Designing a minibinder against a bacterial hemerythrin-like metal-binding domain-containing protein

Target sequence: MKPLVEWTDELSVGVQEIDEQHKILVGLVNRMYESIVKRTDQAEIKRVLDELAQYTVIHFAVEESLMRIFDYPDYEIHKKHHEELTKQVVDLQKRVTKGEGTVSIEVLHFLRHWLTHHILQDDKRYGPFLLGKGLKSAWTEKSWVGKIWEYVHPHK

Starting binder sequence: MSREEILERALEPLEEMLDEFVDEVLEGREEAKARGDSEEEIQEFQLEAADGLMELISAHMKAVREELNQ

Structure prediction before any mutation:
């Protein structure tokens, strides 16, 4: 089955750690899509949404920490966008938990746009800035945050 | 305590831990500027801080993993 979001080099921000974290977010959106298409029970869809919300908070905290360390000029605007994006996914999570809504194909397309638009509009701006400050494009073979997330939330 | 509960408890403070670490880094950077460190020395400090950030998170998540295995 074709994924809802296909990772391509267009989505890369040039920093391996951040690209690996973005791939985890993409994977969570694709897992939700697969669950809906296969008509998995609502408990699984809720679990994936909970993981998405949790990982989003961590991912944005890592990005914001790097921006602050390197004195990224657009940090405040970027942080505001992170807060808006976090609110959107947390509000969705709360509605699903209360039974006031479900994750539909239309919600999945919203999440696809939410994720890919943020990467393409905001994150691709700070990646080159960090590289220009001397940050290495590749720290490790694999993201350590992603490694631990897979360890705690194994699937297949 | 379930795995989900242990993980949630461990991840909840992580954002605050990162903020506190970065606050200390920024204080150190201002001290370096005040003593007249060069732009190159300040950039080296920032790169070391980024490595320290990753080590902080790695150490925290290692402790979480050990708790999950108890």
């Amino acid at each position: 089955m074709k994924p809802l979001v296909e990772w391509t080099d267009e989505l890369s921000v040039g920093v391996q750690e951040i690209d690996e974290q973005h791939k985890i977010l993409v994977g969570l959106v694709n897992r939700m899509y697969e669950s809906i298409v296969k008509r998995t029970d609502q408990a699984e869809i809720k679990r994936v949404l909970d993981e998405l919300a949790q990982y989003t908070v961590i991912h944005f905290a890592v990005e914001e920490s790097l921006m602050r360390i390197f004195d990224y000029p657009d940090y405040e605007i970027h942080k505001k966008h992170h807060e808006e994006l976090t609110k959107q996914v947390v509000d969705l999570q709360k509605r699903v938990t209360k039974g006031e809504g479900t994750v539909s194909i239309e919600v999945l397309h919203f999440l696809r746009h939410w994720l890919t638009h943020h990467i393409l509009q905001d994150d691709k701006r700070y990646g080159p800035f960090l590289l220009g400050k001397g940050l290495k494009s590749a720290w490790t073979e694999k993201s350590w945050v992603g490694k631990i997330w897979e360890y705690v939330h194994p699937h297949k | 305590m379930s795995r989900e509960e242990i993980l949630e408890r461990a991840l909840e403070p992580l954002e605050e831990m990162l903020d506190e670490f970065v606050d200390e880094v920024l204080e150190g950077r201002e001290e370096a500027k005040a003593r007249g460190d060069s732009e190159e020395e300040i950039q080296e400090f920032q790169l070391e801080a980024a490595d320290g950030l990753m080590e902080l998170i790695s150490a925290h998540m290692k402790a979480v993993r050990e708790e999950l295995n108890q």

Every structure and binding outcome here comes from computation, not from experiment.

Design 1. In the binder's first helix, L26 rests against target R68; in its second, S58 has no steady partner. What does L26V+S58A do? Prediction: The pair is beneficial and becomes the incumbent. V26 only grazes target R68, and A58 target W144, but binder V25 now meets target I69 and binder R29 hydrogen-bonds to the target backbone at R68. A smaller residue at 26 may let its neighbours settle closer, though neither mutation is tested alone.

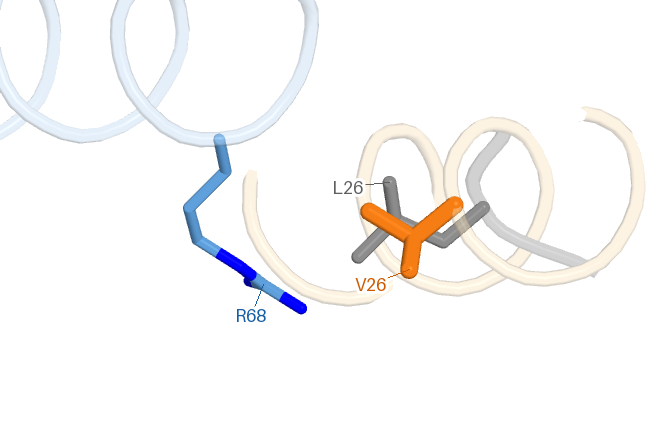
L26V beside target R68, with the old side chain gray, the new one orange and target residues blue. Throughout, dashed lines are the polar contacts of just the one model drawn; only those that persist from model to model count as bonds in the text.

Design 2. On the second helix, binder A49 touches target I69, and binder M54 touches target L66. How does A49V+M54Y fare? Prediction: It is strongly deleterious, yielding no reliable model of the complex. Both side chains grow, so crowding is plausible, but there are no contacts to check.

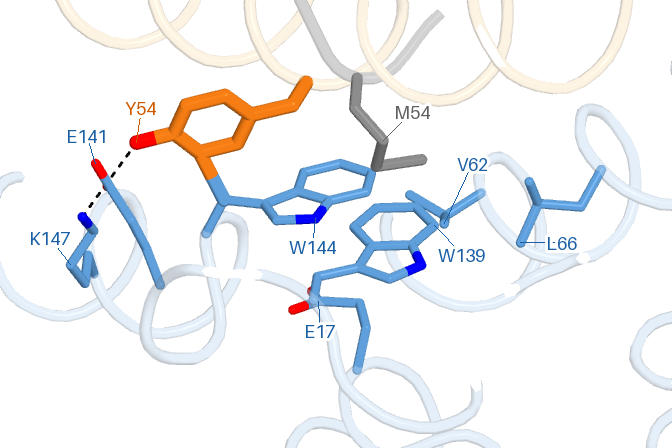
M54Y among target E17, V62, L66, W139 and W144.

Design 3. Binder L47 lies against target F70 and G134, and binder A49 against target I69. What follows from L47Y+A49S? Prediction: The effect is strongly deleterious. Y47 gains a hydrogen bond to target K136 but leaves F70, S49 hardly reaches target I69, and binder Q43 loses target K133. The new bond probably cannot repay the lost nonpolar packing.

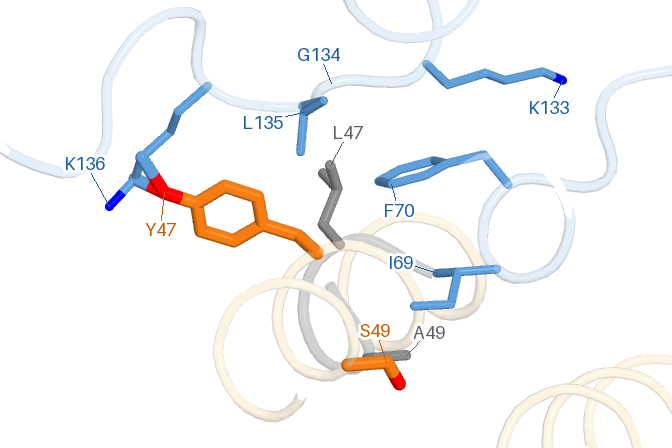
L47Y+A49S near target I69, F70 and the loop through K136.

Design 4. On the first helix, binder E8 brushes target Q54, and binder L18 sits on target A61. What is the effect of E8D+L18M? Prediction: This combination is beneficial and becomes the incumbent, retaining L26V+S58A. D8 hydrogen-bonds to target Q54, and M18 reaches target V62 as well as A61, although binder L53 loses target L66. The shorter acid may be better placed for bonding, and flexible methionine may fill the surface better; either could explain the gain.

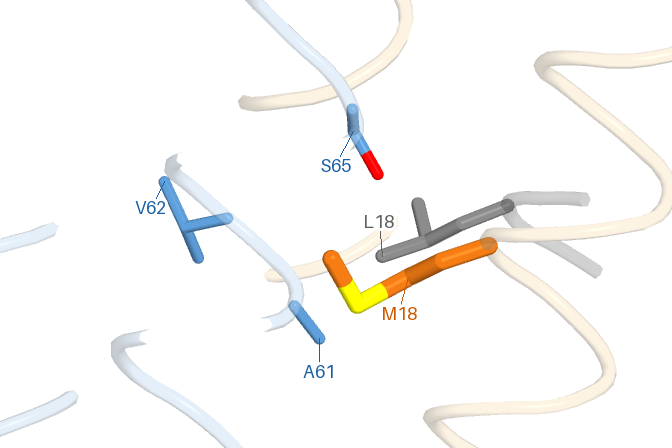
L18M beside target A61, V62 and S65.

Design 5. Binder A50 contacts target F70, while binder M54 now lies among target E17, W139 and W144. How does A50V+M54F compare with the incumbent? Prediction: It is neutral and is not kept. V50 adds target L66, I69 and L135, while F54 trades target W139 for V62, and binder L53 loses target I69. The extra bulk seems to redistribute packing without improving it.

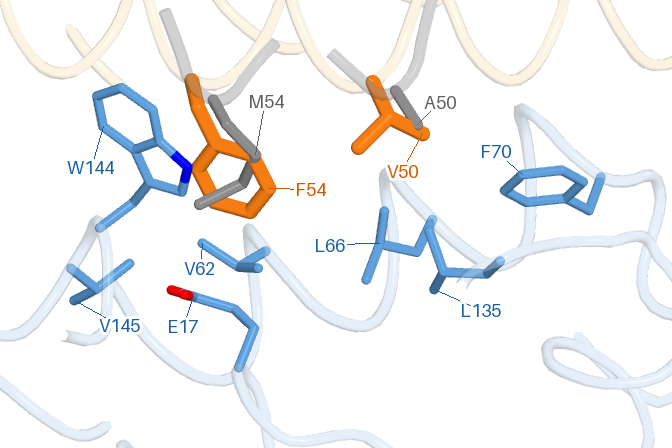
A50V+M54F with target V62, L66, F70, L135 and W144.

Design 6. Binder Q46 touches target I69 and F70 and hydrogen-bonds to the backbone of I69; binder M54 contacts target E17, W139 and W144. What does Q46V+M54F do? Prediction: The pair is deleterious. F54 adds target V62 and L66, but V46 cannot make the hydrogen bond, and binder A49 loses target I69. Since M54F also appears in a neutral design, suspicion falls on the loss of glutamine's amide.

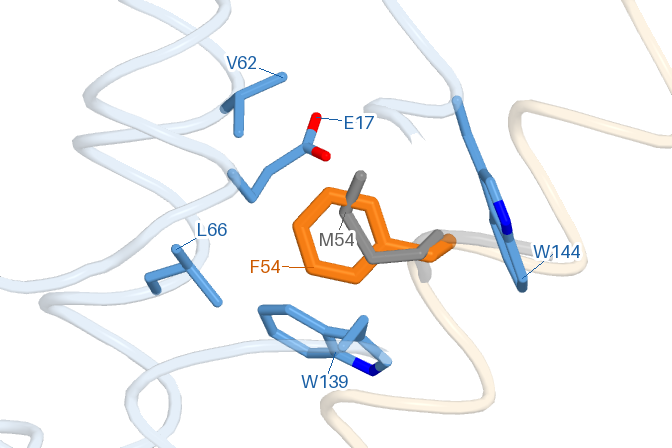
M54F among target E17, V62, L66, W139 and W144.

Design 7. Binder L7, early in the first helix, has no steady partner, and binder M54 meets target E17, W139 and W144. What comes of L7V+M54F? Prediction: The result is neutral, so the incumbent stays. V7 reaches target V152, and F54 again adds target V62 and L66. Phenylalanine appears tolerated here, but more contacts need not mean better predicted binding.

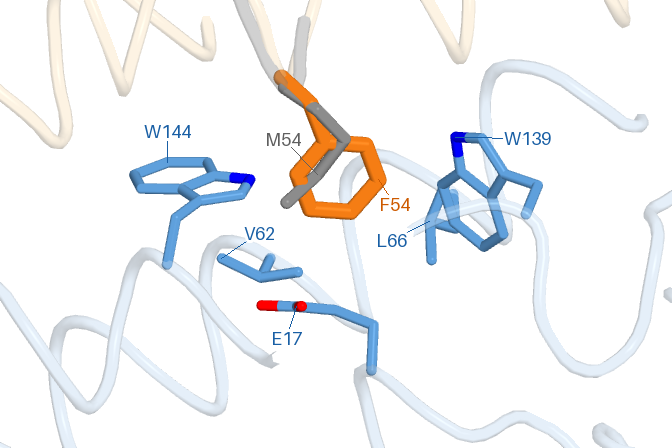
M54F with target E17, V62, L66, W139 and W144.

Design 8. Binder V22, within the first helix, nestles against target S65, R68 and I69, and binder A49 also meets I69. How does V22P+A49V fare? Prediction: It is strongly deleterious, and the binder cannot be placed with confidence. Proline lacks the backbone NH that a helix needs and may distort it. However, A49V was also present when design 2 lost its placement, so either mutation could be responsible.

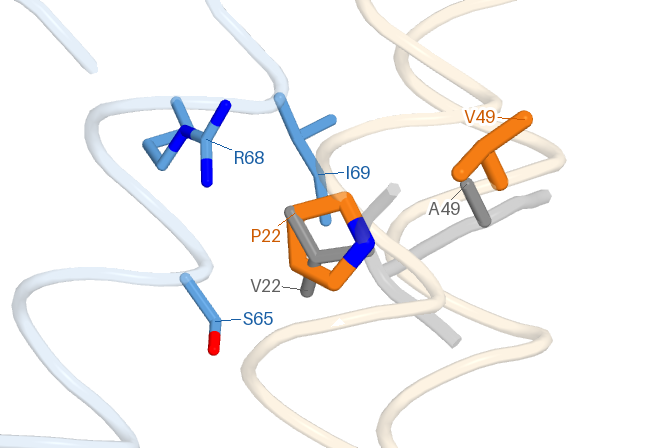
V22P+A49V near target S65, R68 and I69.

Design 9. Binder Q46 bonds to the target backbone at I69 and touches F70, while binder L53 lies on target S65 and I69. What about Q46Y+L53M? Prediction: The effect is strongly deleterious, with no trustworthy bound structure. Tyrosine replaces the bonding amide with a large ring that may not fit, though L53M could contribute.

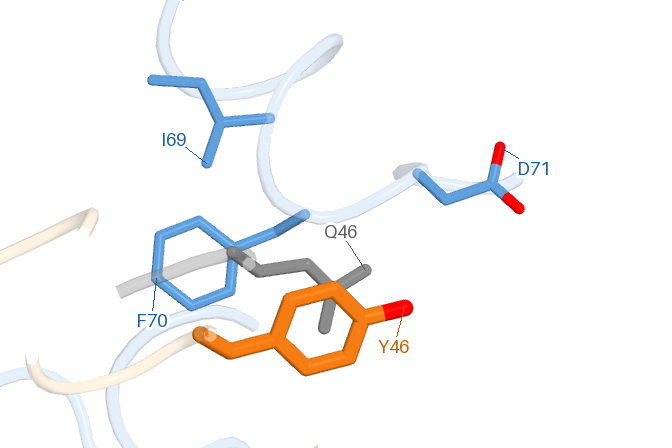
Q46Y beside target I69, F70 and D71.

Design 10. On the first helix, binder E15 skims target V57 and A61, and binder V25 touches target I69. What does E15Y+V25Y do? Prediction: Together they are strongly deleterious. Y15 covers target V57, I58 and A61, and Y25 keeps I69, but the binder moves. Its R29 loses a hydrogen bond to the target backbone at I69, its Q46 stops packing against that residue, and its Q43 leaves target K133. The rings may wedge the binder out of position.

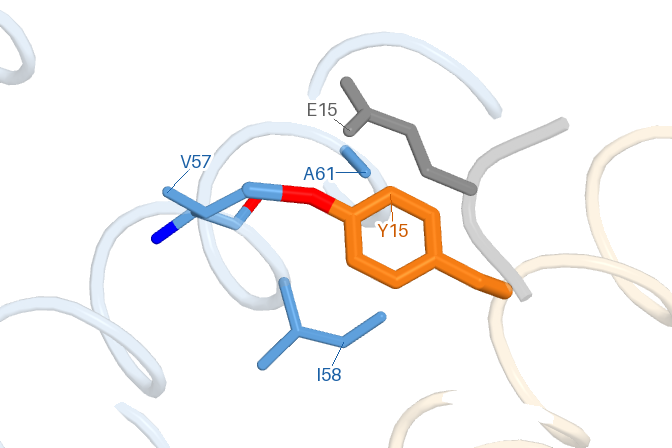
E15Y with target V57, I58 and A61.

Design 11. Binder L14 leans on target I58, and binder L47 on target F70, G134 and L135. How does L14V+L47F compare? Prediction: It is deleterious. V14 scarcely reaches target I58, F47 gives up target F70 and G134 while gaining K136, and binder D8 loses its bond to target Q54. Valine may be too short, and phenylalanine, like tyrosine earlier, seems too large to sit against F70.

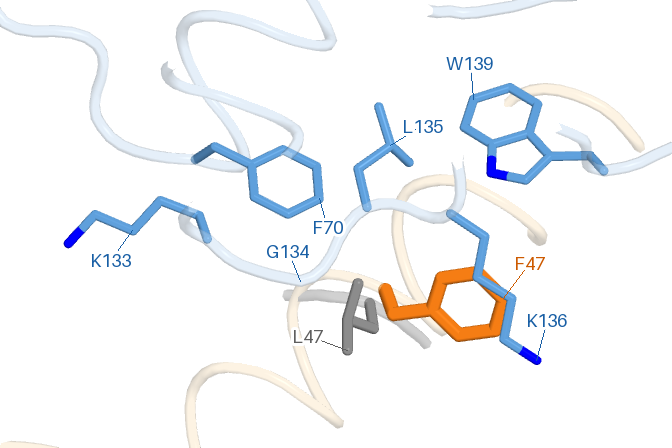
L47F near target F70, G134, L135 and K136.

Design 12. At opposite ends of the first helix, binder R3 touches target P154, and binder R29 touches target D71 while hydrogen-bonding to the backbone of R68 and I69. What follows from R3E+R29N? Prediction: These mutations are deleterious. E3 has no steady partner, and N29 keeps only the bond to target I69. Arginine's reach, and its positive charge near acidic D71, probably help, but the two losses cannot be separated.

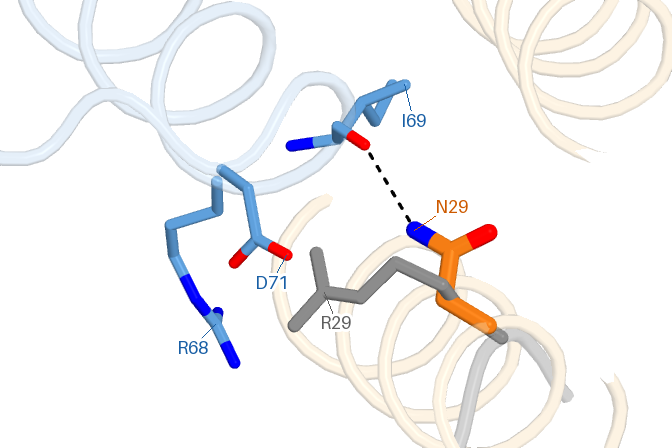
R29N beside target R68, I69 and D71.

Design 13. Binder L11 contacts target Q54 and I58, whereas binder A58 has no lasting contact. What does L11V+A58S do? Prediction: The outcome is neutral, leaving the incumbent in place. V11 keeps target I58 and swaps Q54 for V57, while S58 meets target W144. Restoring serine has no evident cost here, hinting that L26V mattered more in design 1.

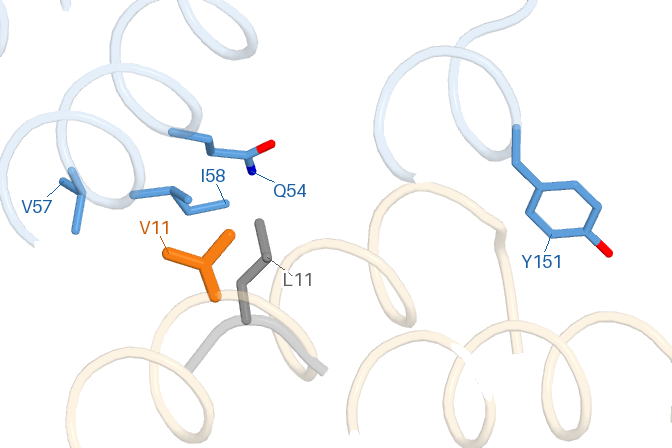
L11V with target Q54, V57, I58 and Y151.

Design 14. Binder L11 rests on target Q54 and I58, and binder D51 grazes target W139. How does L11I+D51E fare? Prediction: This pair is neutral and is not carried forward. I11 keeps the same partners, and E51 still only skims target W139. Both substitutions preserve side-chain character, which probably explains the tolerance.

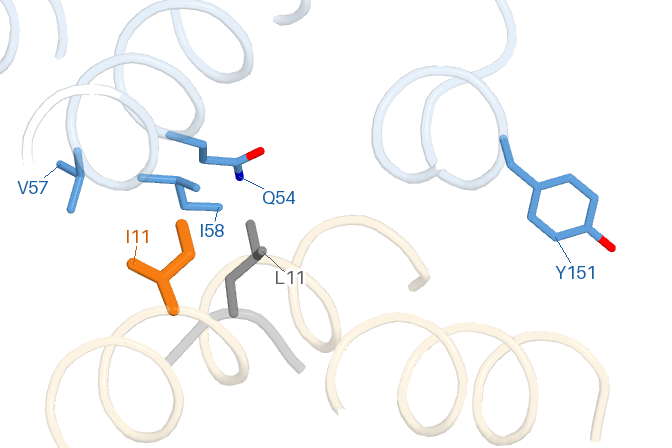
L11I with target Q54, V57, I58 and Y151.

Design 15. Binder L14 meets target I58, and binder L53 meets target S65 and I69. What is the effect of L14I+L53M? Prediction: It is deleterious. I14 keeps its partner, M53 adds target L66, and binder D19 gains a salt bridge to target R68. Yet binder L11 loses target I58, and binder M54 loses target W144. Small changes in shape may unsettle neighbouring packing, although the contacts give no clear cause.

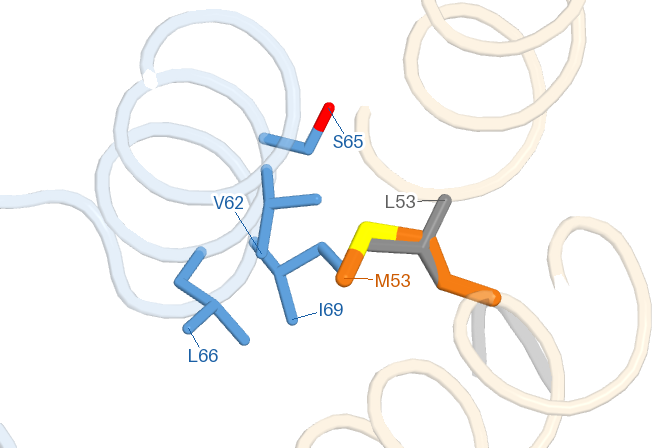
L53M among target V62, S65, L66 and I69.

Design 16. Binder Q46 hydrogen-bonds to the target backbone at I69, and binder A50 sits against target F70. What comes of Q46E+A50V? Prediction: The combination is deleterious. V50 adds target L66, I69 and W139, but E46 loses the hydrogen bond, and binder M54 leaves target E17. Charged glutamate cannot donate a hydrogen to a backbone carbonyl. As A50V appeared in a neutral design, Q46E is the likelier cause.

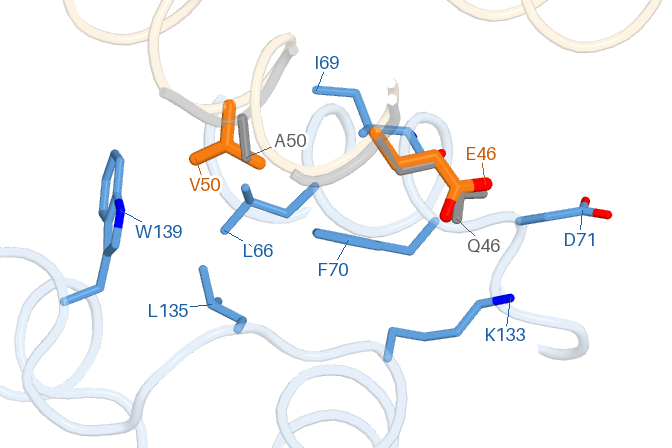
Q46E+A50V near target L66, I69, F70 and W139.

Design 17. Binder L53 touches target S65 and I69, and binder M54 touches target E17, W139 and W144. What does L53Y+M54K do? Prediction: It is strongly deleterious, and the binder adopts a different position. Y53 hydrogen-bonds to target S65, while K54 forms a salt bridge with target E64 but lies near the like charge of K79. Binder D8, L11 and M18 lose target Q54, I58 and A61, respectively. A bulky ring and a charge probably cannot fit the original, largely nonpolar site.

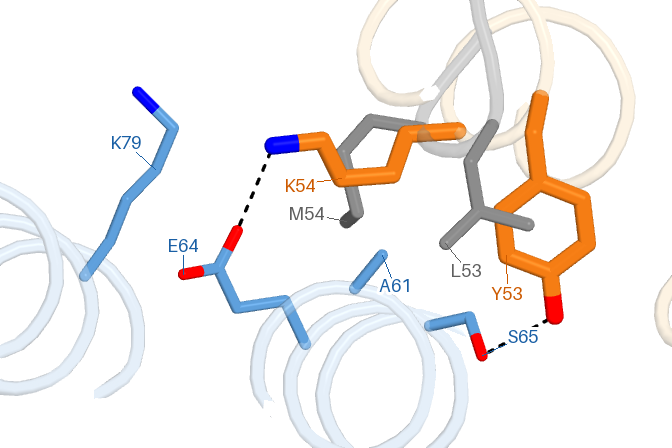
L53Y+M54K near target A61, E64, S65 and K79, with the old binder overlaid on the new position.

The best overall is design 4, carrying E8D+L18M+L26V+S58A, and its predicted binding is far better than that of the starting binder.

Final binder sequence: MSREEILDRALEPLEEMMDEFVDEVVEGREEAKARGDSEEEIQEFQLEAADGLMELIAAHMKAVREELNQ

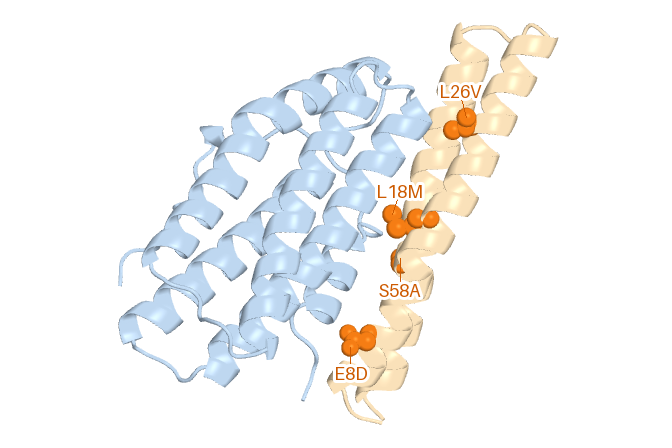
The final complex, with the target pale blue, the binder pale orange and the mutated side chains as orange spheres.

The predictions favor two helices that cover this target with moderately sized nonpolar side chains. On the first, binder L11 and L14 cover target I58, binder M18 covers target A61 and V62, and binder V22 and V25 meet target I69. On the second, binder A49, A50 and L53 fit around target I69 and F70, binder L47 bridges target F70 and the adjoining G134–L135 loop, and binder M54 meets target W139 and W144. Position 11 appears to accept valine or isoleucine, 50 valine and 54 phenylalanine, without predicted gain.

Among polar contacts, the models favor binder Q46 and R29 as hydrogen-bond donors to the target backbone around I69. The best design also pairs binder D8 with target Q54, and binder D23 with target R68.

The predictions disfavor replacing Q46, enlarging A49 or making it polar, and exchanging leucine at 14, 47 or 53. They also argue against proline at 22, tyrosines at 15 and 25, and tyrosine or lysine at 54. Because mutations came in pairs, each of these single-position preferences remains an inference.